Interface mutations in a nanobody against a Streptomyces lipoprotein

The target was a lipoprotein from Streptomyces, possibly only one domain of the full protein. Bacterial lipoproteins are typically held at the cell membrane by an attached lipid. The binder was a nanobody, a single antibody domain that contacts its target mainly through three loops, CDR1 to CDR3.

Target sequence: MEAGVERVSDGIPTEPLLAKGQTYRLNVVCACKGSAQLRFTPPNSGDKATVPCDGSVVQQRIRAVAPSRIDGNGDTGASGMIAWQMDKS

Starting nanobody: QVQLVESGGGLVQAGGSLRLSCAASGSISENNIMGWYRQAPGKQRELVAAIVSDDKTAYADSVKGRFTLSRDNAKNTVYLQMNSLKPEDTAVYYCNVLTYEDYWGQGTQVTVSS

In silico complex, binder last:
Amino acid sequence: MEAGVERVSDGIPTEPLLAKGQTYRLNVVCACKGSAQLRFTPPNSGDKATVPCDGSVVQQRIRAVAPSRIDGNGDTGASGMIAWQMDKS
Amino acid sequence: QVQLVESGGGLVQAGGSLRLSCAASGSISENNIMGWYRQAPGKQRELVAAIVSDDKTAYADSVKGRFTLSRDNAKNTVYLQMNSLKPEDTAVYYCNVLTYEDYWGQGTQVTVSS
């Protein structure tokens, strides 16, 4: 569906075009050092999460109220890559 | 079920080049994120490069400018071109689809001598 990869210092700002009534999963991986914060706008469209930058996958459910914006921003001192992929669930 | 097979590793002198291949079997869409990881003895596995498309790639700072990741969707294969190799690049290299976190093959050994 939709995916991207950025430096963790640049972050993930995405404004997905999601079908109403369809559920989605968001997979996020951050690699190298630190952590990143995953946030949804509006806040009730998905659960916020901390993404550790150790190469493990963090998976979040997108609620039926589709987010207009998803942000994945590195915490202070984070370095490396952050990547994300959204699939229908 | 997706199966990934790494190849292309070997022994090379510092400053040399190698091209790693990751051949996939099964259903992988062009939108899946593919990554190359490496693990040196006594260290944790680290992601060194990730690709969504030819224009959407990212690299660890330690390899940026030296490694290039590309995908051939017709062959269902991802390539990692490694140039200007350093002894610090010595590791077993693994590819994985970032959404299938628990499958790891045997990898391909890259050894860079000084």
């Amino acid at each position: 569906m939709e995916a991207g990869v950025e430096r963790v210092s640049d972050g993930i700002p995405t404004e997905p075009l999601l079908a109403k009534g369809q559920t989605y999963r968001l997979n996020v991986v951050c690699a190298c050092k630190g952590s990143a914060q995953l946030r949804f706008t509006p806040p009730n469209s998905g659960d916020k999460a901390t993404v550790p930058c150790d190469g493990s996958v963090v998976q979040q459910r997108i609620r039926a109220v589709a987010p207009s914006r998803i942000d994945g921003n590195g915490d202070t001192g984070a370095s490396g890559m952050i990547a994300w992929q959204m699939d229908k669930s | 079920q997706v199966q990934l097979v790494e190849s292309g590793g070997g022994l090379v002198q510092a400053g040399g080049s190698l091209r790693l291949s990751c051949a996939a079997s099964g259903s992988i869409s062009e939108n899946n994120i593919m990554g190359w990881y490496r693990q040196a003895p006594g260290k944790q596995r680290e992601l060194v490069a990730a690709i969504v498309s030819d224009d959407k790639t990212a690299y660890a700072d330690s390899v940026k400018g030296r490694f290039t990741l590309s995908r051939d969707n017709a062959k269902n294969t991802v390539y990692l071109q490694m140039n200007s190799l350093k002894p610090e690049d010595t590791a077993v290299y693994y590819c994985n689809v970032l959404t299938y976190e628990d499958y790891w093959g045997q990898g391909t050994q890259v050894t860079v001598s000084s």

Numbering runs sequentially along each chain, not by an antibody scheme. The target site considered here is built mostly from strands. One edge runs from Met1 to Val5, another from Gly80 to Ser89, and Arg25 to Cys32 and Gly55 to Gln59 lie nearby. It offers small nonpolar side chains (Ala3, Val5, Val29, Val57), polar Asn27 and Gln85, acidic Asp87, and exposed strand backbone.

Structures and outcomes alike were computed, not measured: each change in affinity reflects how well a structure prediction model rated that mutant's interface. The starting nanobody had no pose the model trusted, so its contacts could not be described. It served as the first incumbent, and each mutant was compared with the incumbent of its moment.

Mutant 1. The mutations were N32K in CDR1 and T57S in CDR2. Predicted affinity stayed about level, and the incumbent was kept. Lys32 brought a positive charge and Ser57 a slightly smaller hydroxyl side chain. Neither design had a reliable pose, so no contact explains the result.

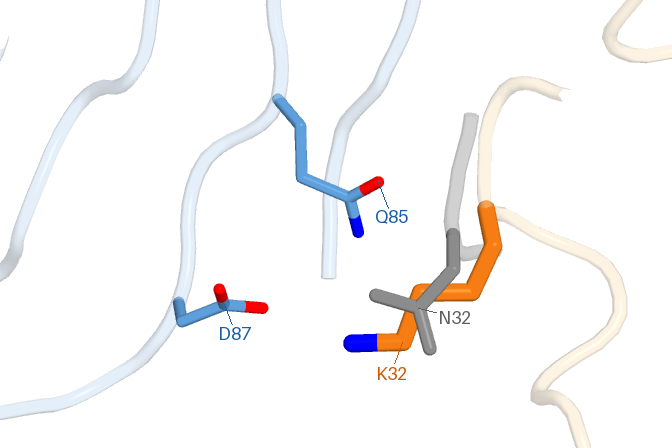
N32K, with the old side chain in gray, the new one in orange, and target residues Gln85 and Asp87 in blue. The close-ups each come from a single predicted structure, whose polar contacts are dashed; the description keeps to bonds found in a majority of the models.

Mutant 2. Y59V in CDR2 was paired with L98Y in CDR3. This pair decreased predicted affinity, and the incumbent stayed. An aromatic ring was removed at one position and added at the other. Without a trusted pose, the loss cannot be assigned to either.

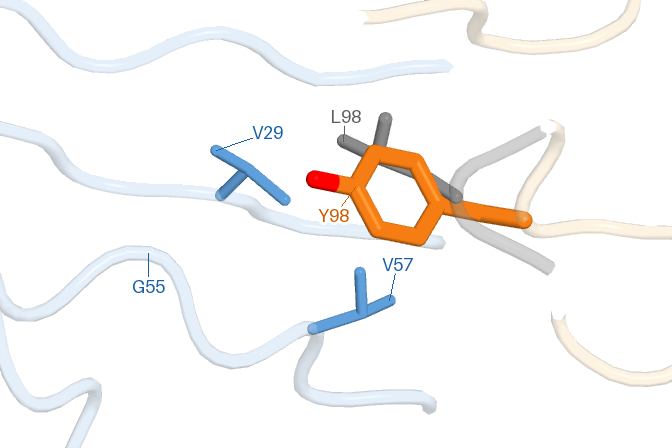
L98Y, with the old binder laid onto the new pose, near target residues Val29, Gly55 and Val57.

Mutant 3. Here Y59F removed only the hydroxyl of Tyr59, while L98W put a large aromatic side chain in CDR3. Predicted affinity decreased again, leaving the incumbent in place. The model still gave no dependable contacts, so the cause remains open.

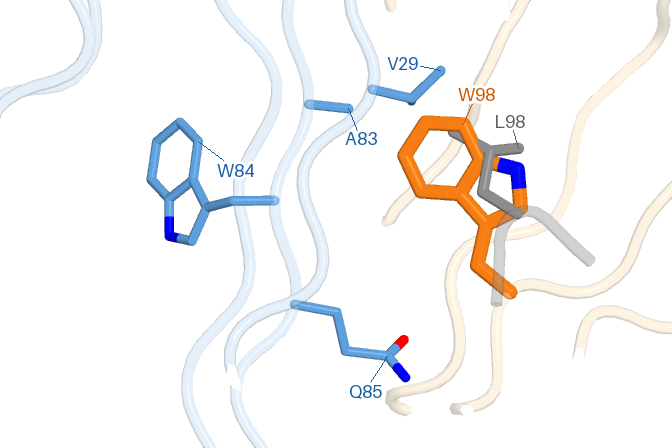
L98W, near target residues Val29, Ala83, Trp84 and Gln85.

Mutant 4. V52Y enlarged a CDR2 side chain and L98V shortened one in CDR3. The outcome was a decrease in predicted affinity, and the incumbent was retained. Once more, no reliable contacts were available to explain it.

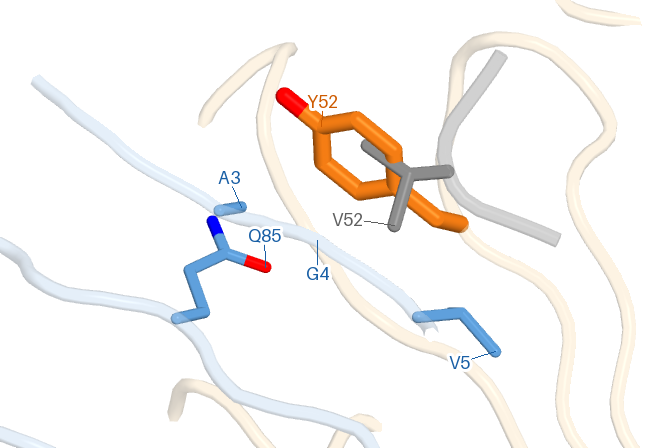
V52Y, near target residues Ala3, Gly4, Val5 and Gln85.

Mutant 5. The mutations were D54N in CDR2 and T99S in CDR3. Predicted affinity increased greatly, and this mutant became the incumbent. The model now gave a confident pose, in which the Asn54 side chain hydrogen-bonded to the backbone of target Ala3 and Ser99 lightly touched target Asn27. Exchanging a charged side chain for a neutral amide may have suited this strand edge, but the two mutations were not separated.

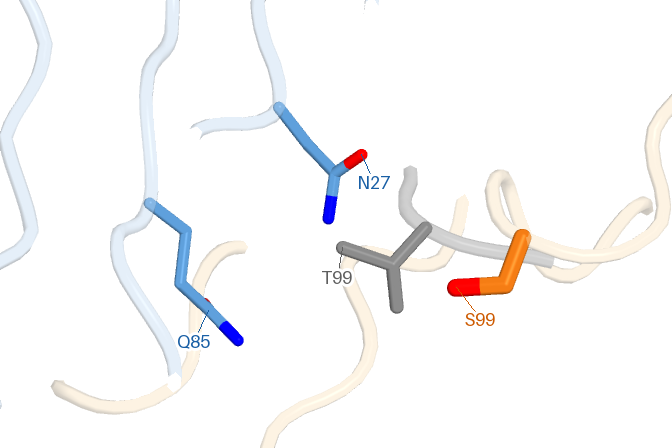
T99S, near target residues Asn27 and Gln85.

Mutant 6. V52T and K56G both fell in CDR2. Predicted affinity decreased greatly, so the incumbent was unchanged. In the incumbent, Val52 had rested against target Ala3 and Val5, and Lys56 against Val5; the mutant lost its trusted pose altogether. Thr is close to Val in size but more polar, which may suit this nonpolar patch less well, though K56G could have contributed.

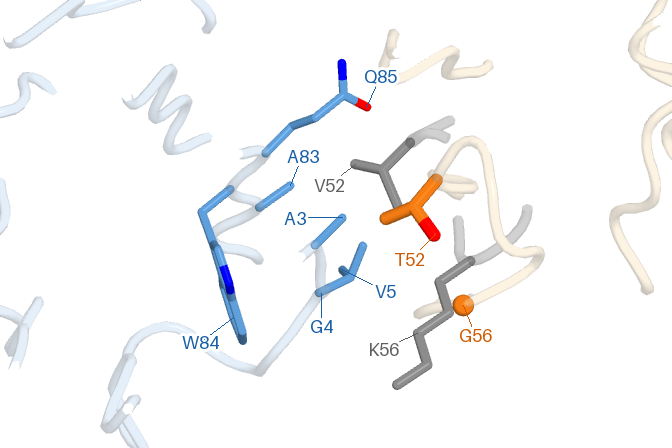
V52T and K56G, near target residues Ala3, Gly4, Val5, Ala83, Trp84 and Gln85.

Mutant 7. I33L in CDR1 was combined with L98F in CDR3. Predicted affinity was essentially unchanged, and the incumbent carried on. Leu33 kept contact with target Asn27 and Gln85 but lost Trp84, while Phe98 still covered Val29 and Val57, as Leu98 had. The Ser53 side chain's hydrogen bond to Gln85 disappeared. All the side chains exchanged here were nonpolar, which may be why the pair was tolerated.

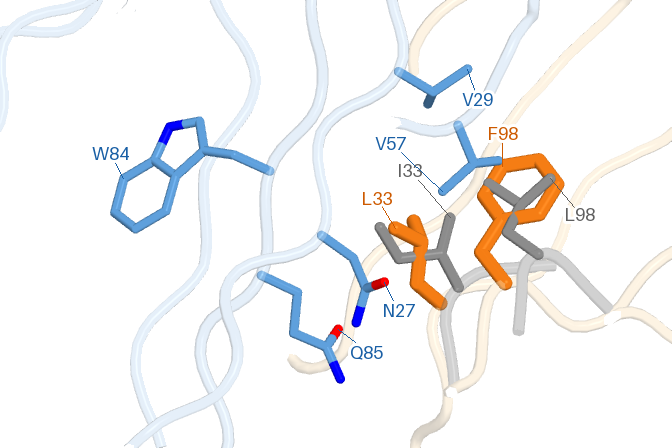
I33L and L98F, near target residues Asn27, Val29, Val57, Trp84 and Gln85.

Mutant 8. N31Y altered CDR1 and V52I altered CDR2. A large decrease in predicted affinity followed, and the incumbent stayed. Asn31 had sat against target Met1 and Asp87, with its backbone hydrogen-bonded to Gln85, and Val52 had covered Ala3 and Val5. No trusted pose remained. Both new side chains were larger, so crowding is a plausible cause, but the pair does not show where.

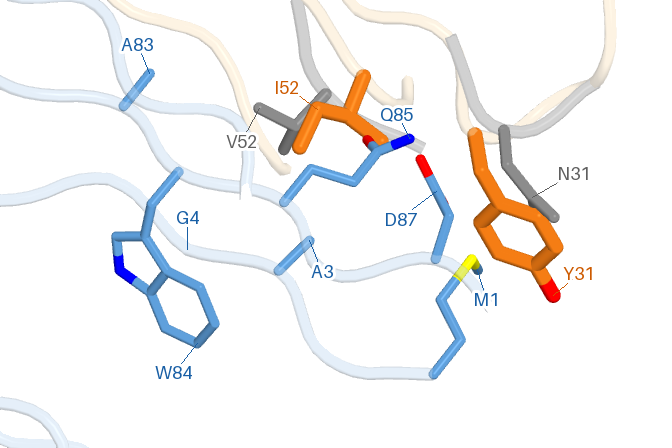
V52I and N31Y, laid onto the earlier design's pose, near target residues Met1, Ala3, Gly4, Ala83, Trp84, Gln85 and Asp87.

Mutant 9. With N32G in CDR1 and V52A in CDR2, both side chains shrank. Predicted affinity decreased greatly, and the incumbent was kept. Asn32 had made only slight contact with target Gln85, and Gly32 made none that lasted. Ala52 touched Gly4 instead of Ala3 and Val5. The whole pose shifted, and Ile33 lost Asn27 and Gln85. Ala may have been too small to fill the space Val52 had occupied.

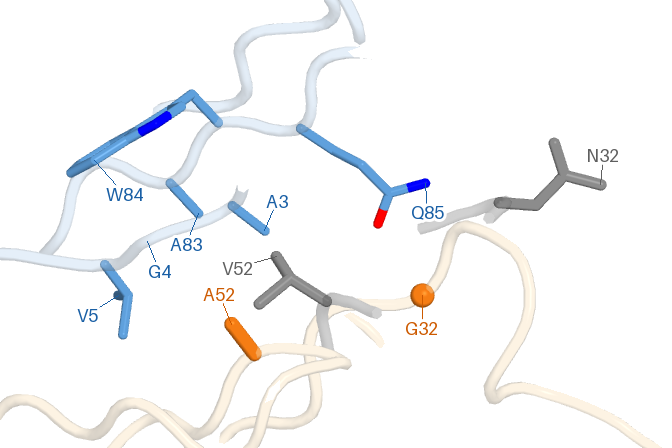
V52A and N32G, near target residues Ala3, Gly4, Val5, Ala83, Trp84 and Gln85.

Mutant 10. S53G and K56G placed two glycines in CDR2. Predicted affinity fell by a large margin, and the incumbent stood. Ser53 had hydrogen-bonded to target Gln85 through both its backbone and its side chain. Gly has no side chain to make the second bond, a likely part of the loss, though the confident pose vanished and K56G was present too.

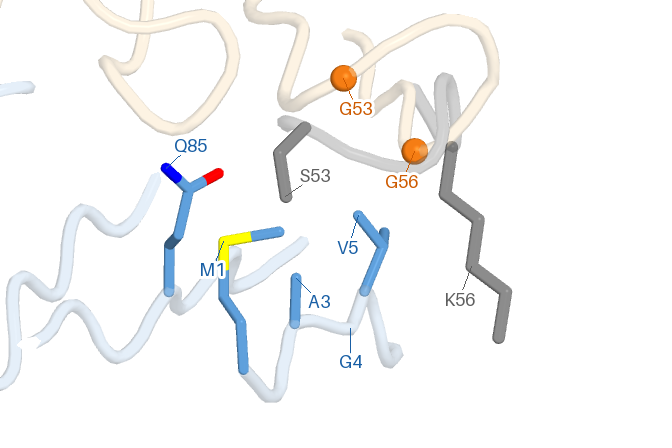
S53G and K56G, laid onto the earlier design's pose, near target residues Met1, Ala3, Gly4, Val5 and Gln85.

Mutant 11. The mutations were Y59N in CDR2 and L98V in CDR3. Predicted affinity decreased, and the incumbent was not replaced. Residue 59 made only slight contacts either way: Tyr with target Met81, Asn with Arg7 and Met81. Val98 held on to Val29 but lost Val57, perhaps because its side chain is shorter than that of Leu.

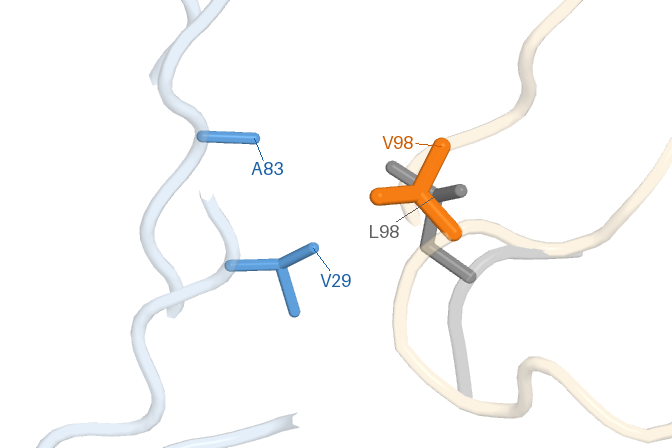
L98V, with the old binder laid onto the new pose, near target residues Val29 and Ala83.

Mutant 12. N32R added a positive charge in CDR1, and S53D a negative one in CDR2. Predicted affinity decreased greatly; the incumbent remained. The trusted pose was lost, and with it the paired hydrogen bonds from Ser53 to target Gln85. A charge beside this neutral side chain may have been unfavorable, but the two mutations cannot be told apart.

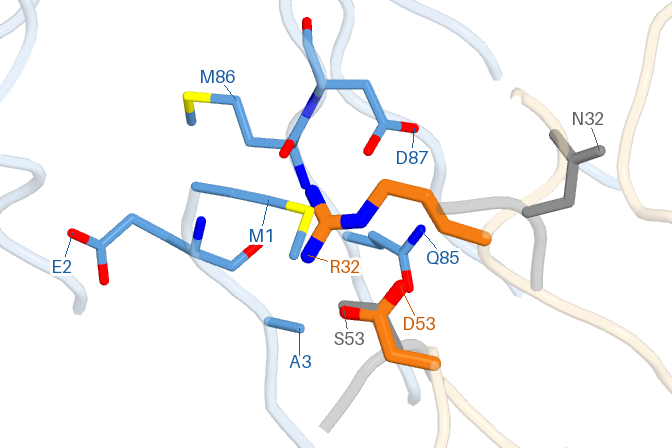
N32R and S53D, laid onto the earlier design's pose, near target residues Met1, Glu2, Ala3, Gln85, Met86 and Asp87.

Mutant 13. A58L enlarged a CDR2 side chain, and D102N removed a negative charge from CDR3. Predicted affinity increased, and this mutant became the incumbent. Ala58 had touched target Val5 and Met81; Leu58 kept both and added Ile82 and Ala83. Asn102 rested against Val57, where Asp102 had made no steady contact. The larger nonpolar surface of Leu58 probably helped, though D102N may share the credit.

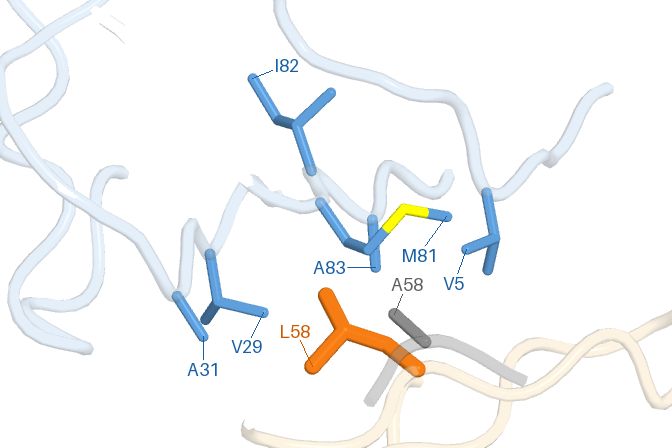
A58L, near target residues Val5, Val29, Ala31, Met81, Ile82 and Ala83.

Mutant 14. S29R lengthened a CDR1 side chain, and K56G removed one from CDR2. Predicted affinity increased, and the mutant was carried forward as the incumbent. Ser29 had hydrogen-bonded to target Asp87; Arg29 formed a salt bridge with it and also bonded to the backbone of Lys88. Gly56 kept only a slight touch on Val5. Opposite charges may have helped at Asp87, but the pair does not isolate that effect.

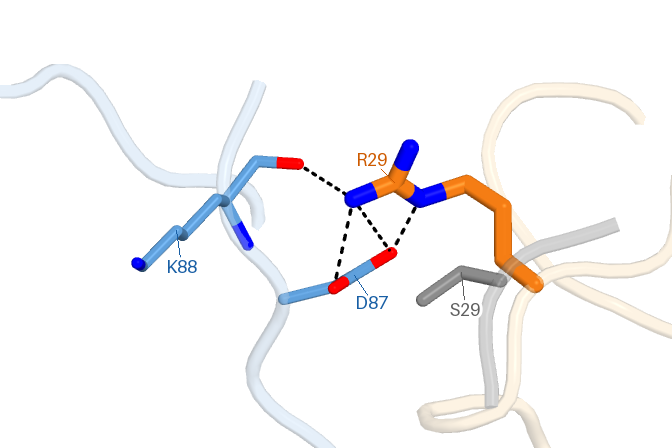
S29R, near target residues Asp87 and Lys88.

Mutant 15. I33V in CDR1 was joined by S53L in CDR2. Predicted affinity decreased greatly, and the incumbent held. Val33 kept target Gln85 but lost Asn27. Leu53 lay against Ala3 and gave up both hydrogen bonds to Gln85. Replacing a polar side chain with a nonpolar one beside Gln85 is a likely contributor.

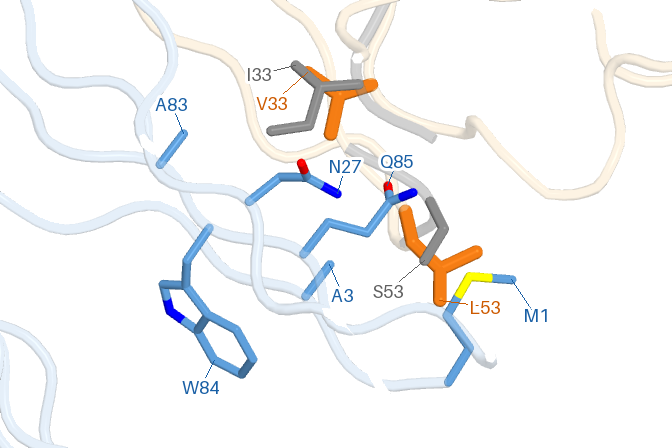
I33V and S53L, near target residues Met1, Ala3, Asn27, Ala83, Trp84 and Gln85.

Mutant 16. G56Y in CDR2 and S99Y in CDR3 each introduced a large aromatic side chain. Predicted affinity dropped sharply, so the incumbent was retained. Tyr56 gained contact with target Gly4 and Val5, and the backbone of Tyr99 kept its hydrogen bonds to Asn27 and Gln59 while adding Arg25. Elsewhere, Tyr100 lost its bond to the Lys88 backbone. The added bulk may have strained the fit, since local contacts alone do not explain the drop.

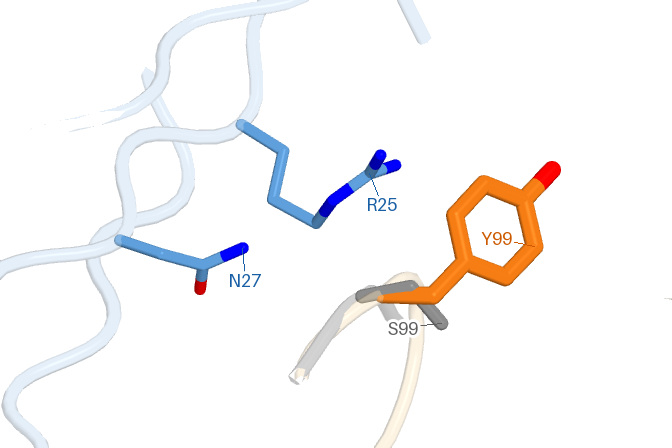
S99Y, near target residues Arg25 and Asn27.

Mutant 17. R29S in CDR1 accompanied S99T in CDR3. Predicted affinity was about the same, and the incumbent was kept. Ser29 retained a hydrogen bond to target Asp87 but not the salt bridge, while the backbone of Thr99 made the same bonds to Asn27 and Gln59 as that of Ser99. The salt bridge may therefore add little, unless S99T offset its loss.

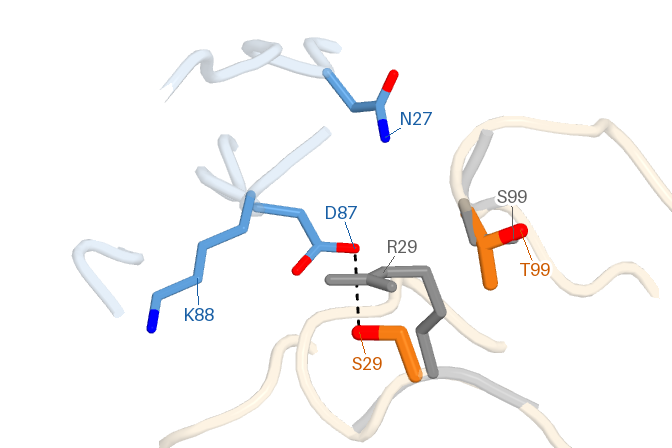
S99T and R29S, near target residues Asn27, Asp87 and Lys88.

The best design overall was mutant 14, which carried D54N, T99S, A58L, D102N, S29R and K56G. Its predicted affinity was far above that of the starting nanobody, with a confident modelled interface.

Final nanobody: QVQLVESGGGLVQAGGSLRLSCAASGSIRENNIMGWYRQAPGKQRELVAAIVSNDGTLYADSVKGRFTLSRDNAKNTVYLQMNSLKPEDTAVYYCNVLSYENYWGQGTQVTVSS

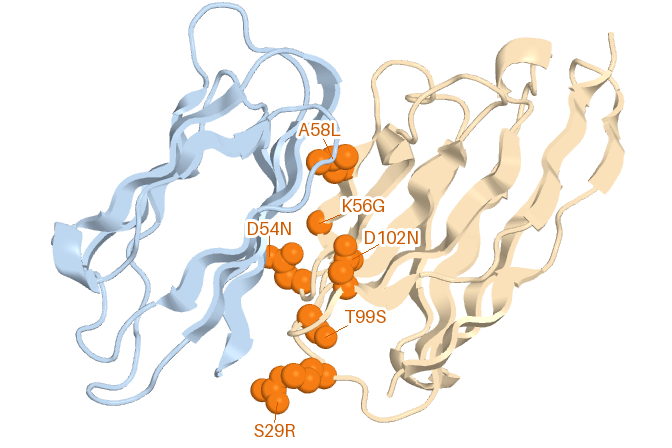
The whole final complex, with the target in pale blue, the binder in pale orange, and side chains that differ from the start as orange spheres.

What this target wants from a binder can be stated only as what the predictions favor. In CDR2, they favor Val at 52, against target Ala3, Gly4 and Val5: Tyr, Thr, Ile and Ala all appeared in poorer mutants, though always with a second mutation. Position 53 calls for a small polar side chain that can hydrogen-bond to Gln85, as Ser does; pairs containing Gly, Asp or Leu there did far worse. Asn54 reaches the backbone of Ala3, and Leu58 covers Met81, Ile82 and Ala83.

In CDR1, Asn31 contacts Met1, Gln85 and Asp87, and the one pair that replaced it, with Tyr, fared badly. Ile33 meets Asn27 and Gln85, and Leu seems an acceptable substitute. At 29, Arg and Ser both engage Asp87, with no clear preference shown.

In CDR3, position 98 favors Leu, with Phe tolerated, beside Asn27 and Val57; pairs with Val, Tyr or Trp ranked lower. Position 99 works through its backbone, so a small Ser or Thr appears sufficient. Tyr100 contacts Arg25, Gln59, Lys88 and Ser89, but it was never varied.

The main things to avoid are changes of size or polarity at 52, loss of the small polar side chain at 53, and large aromatics at 56 and 99 together. Because every mutant carried two mutations, single changes at these positions would be the natural next test.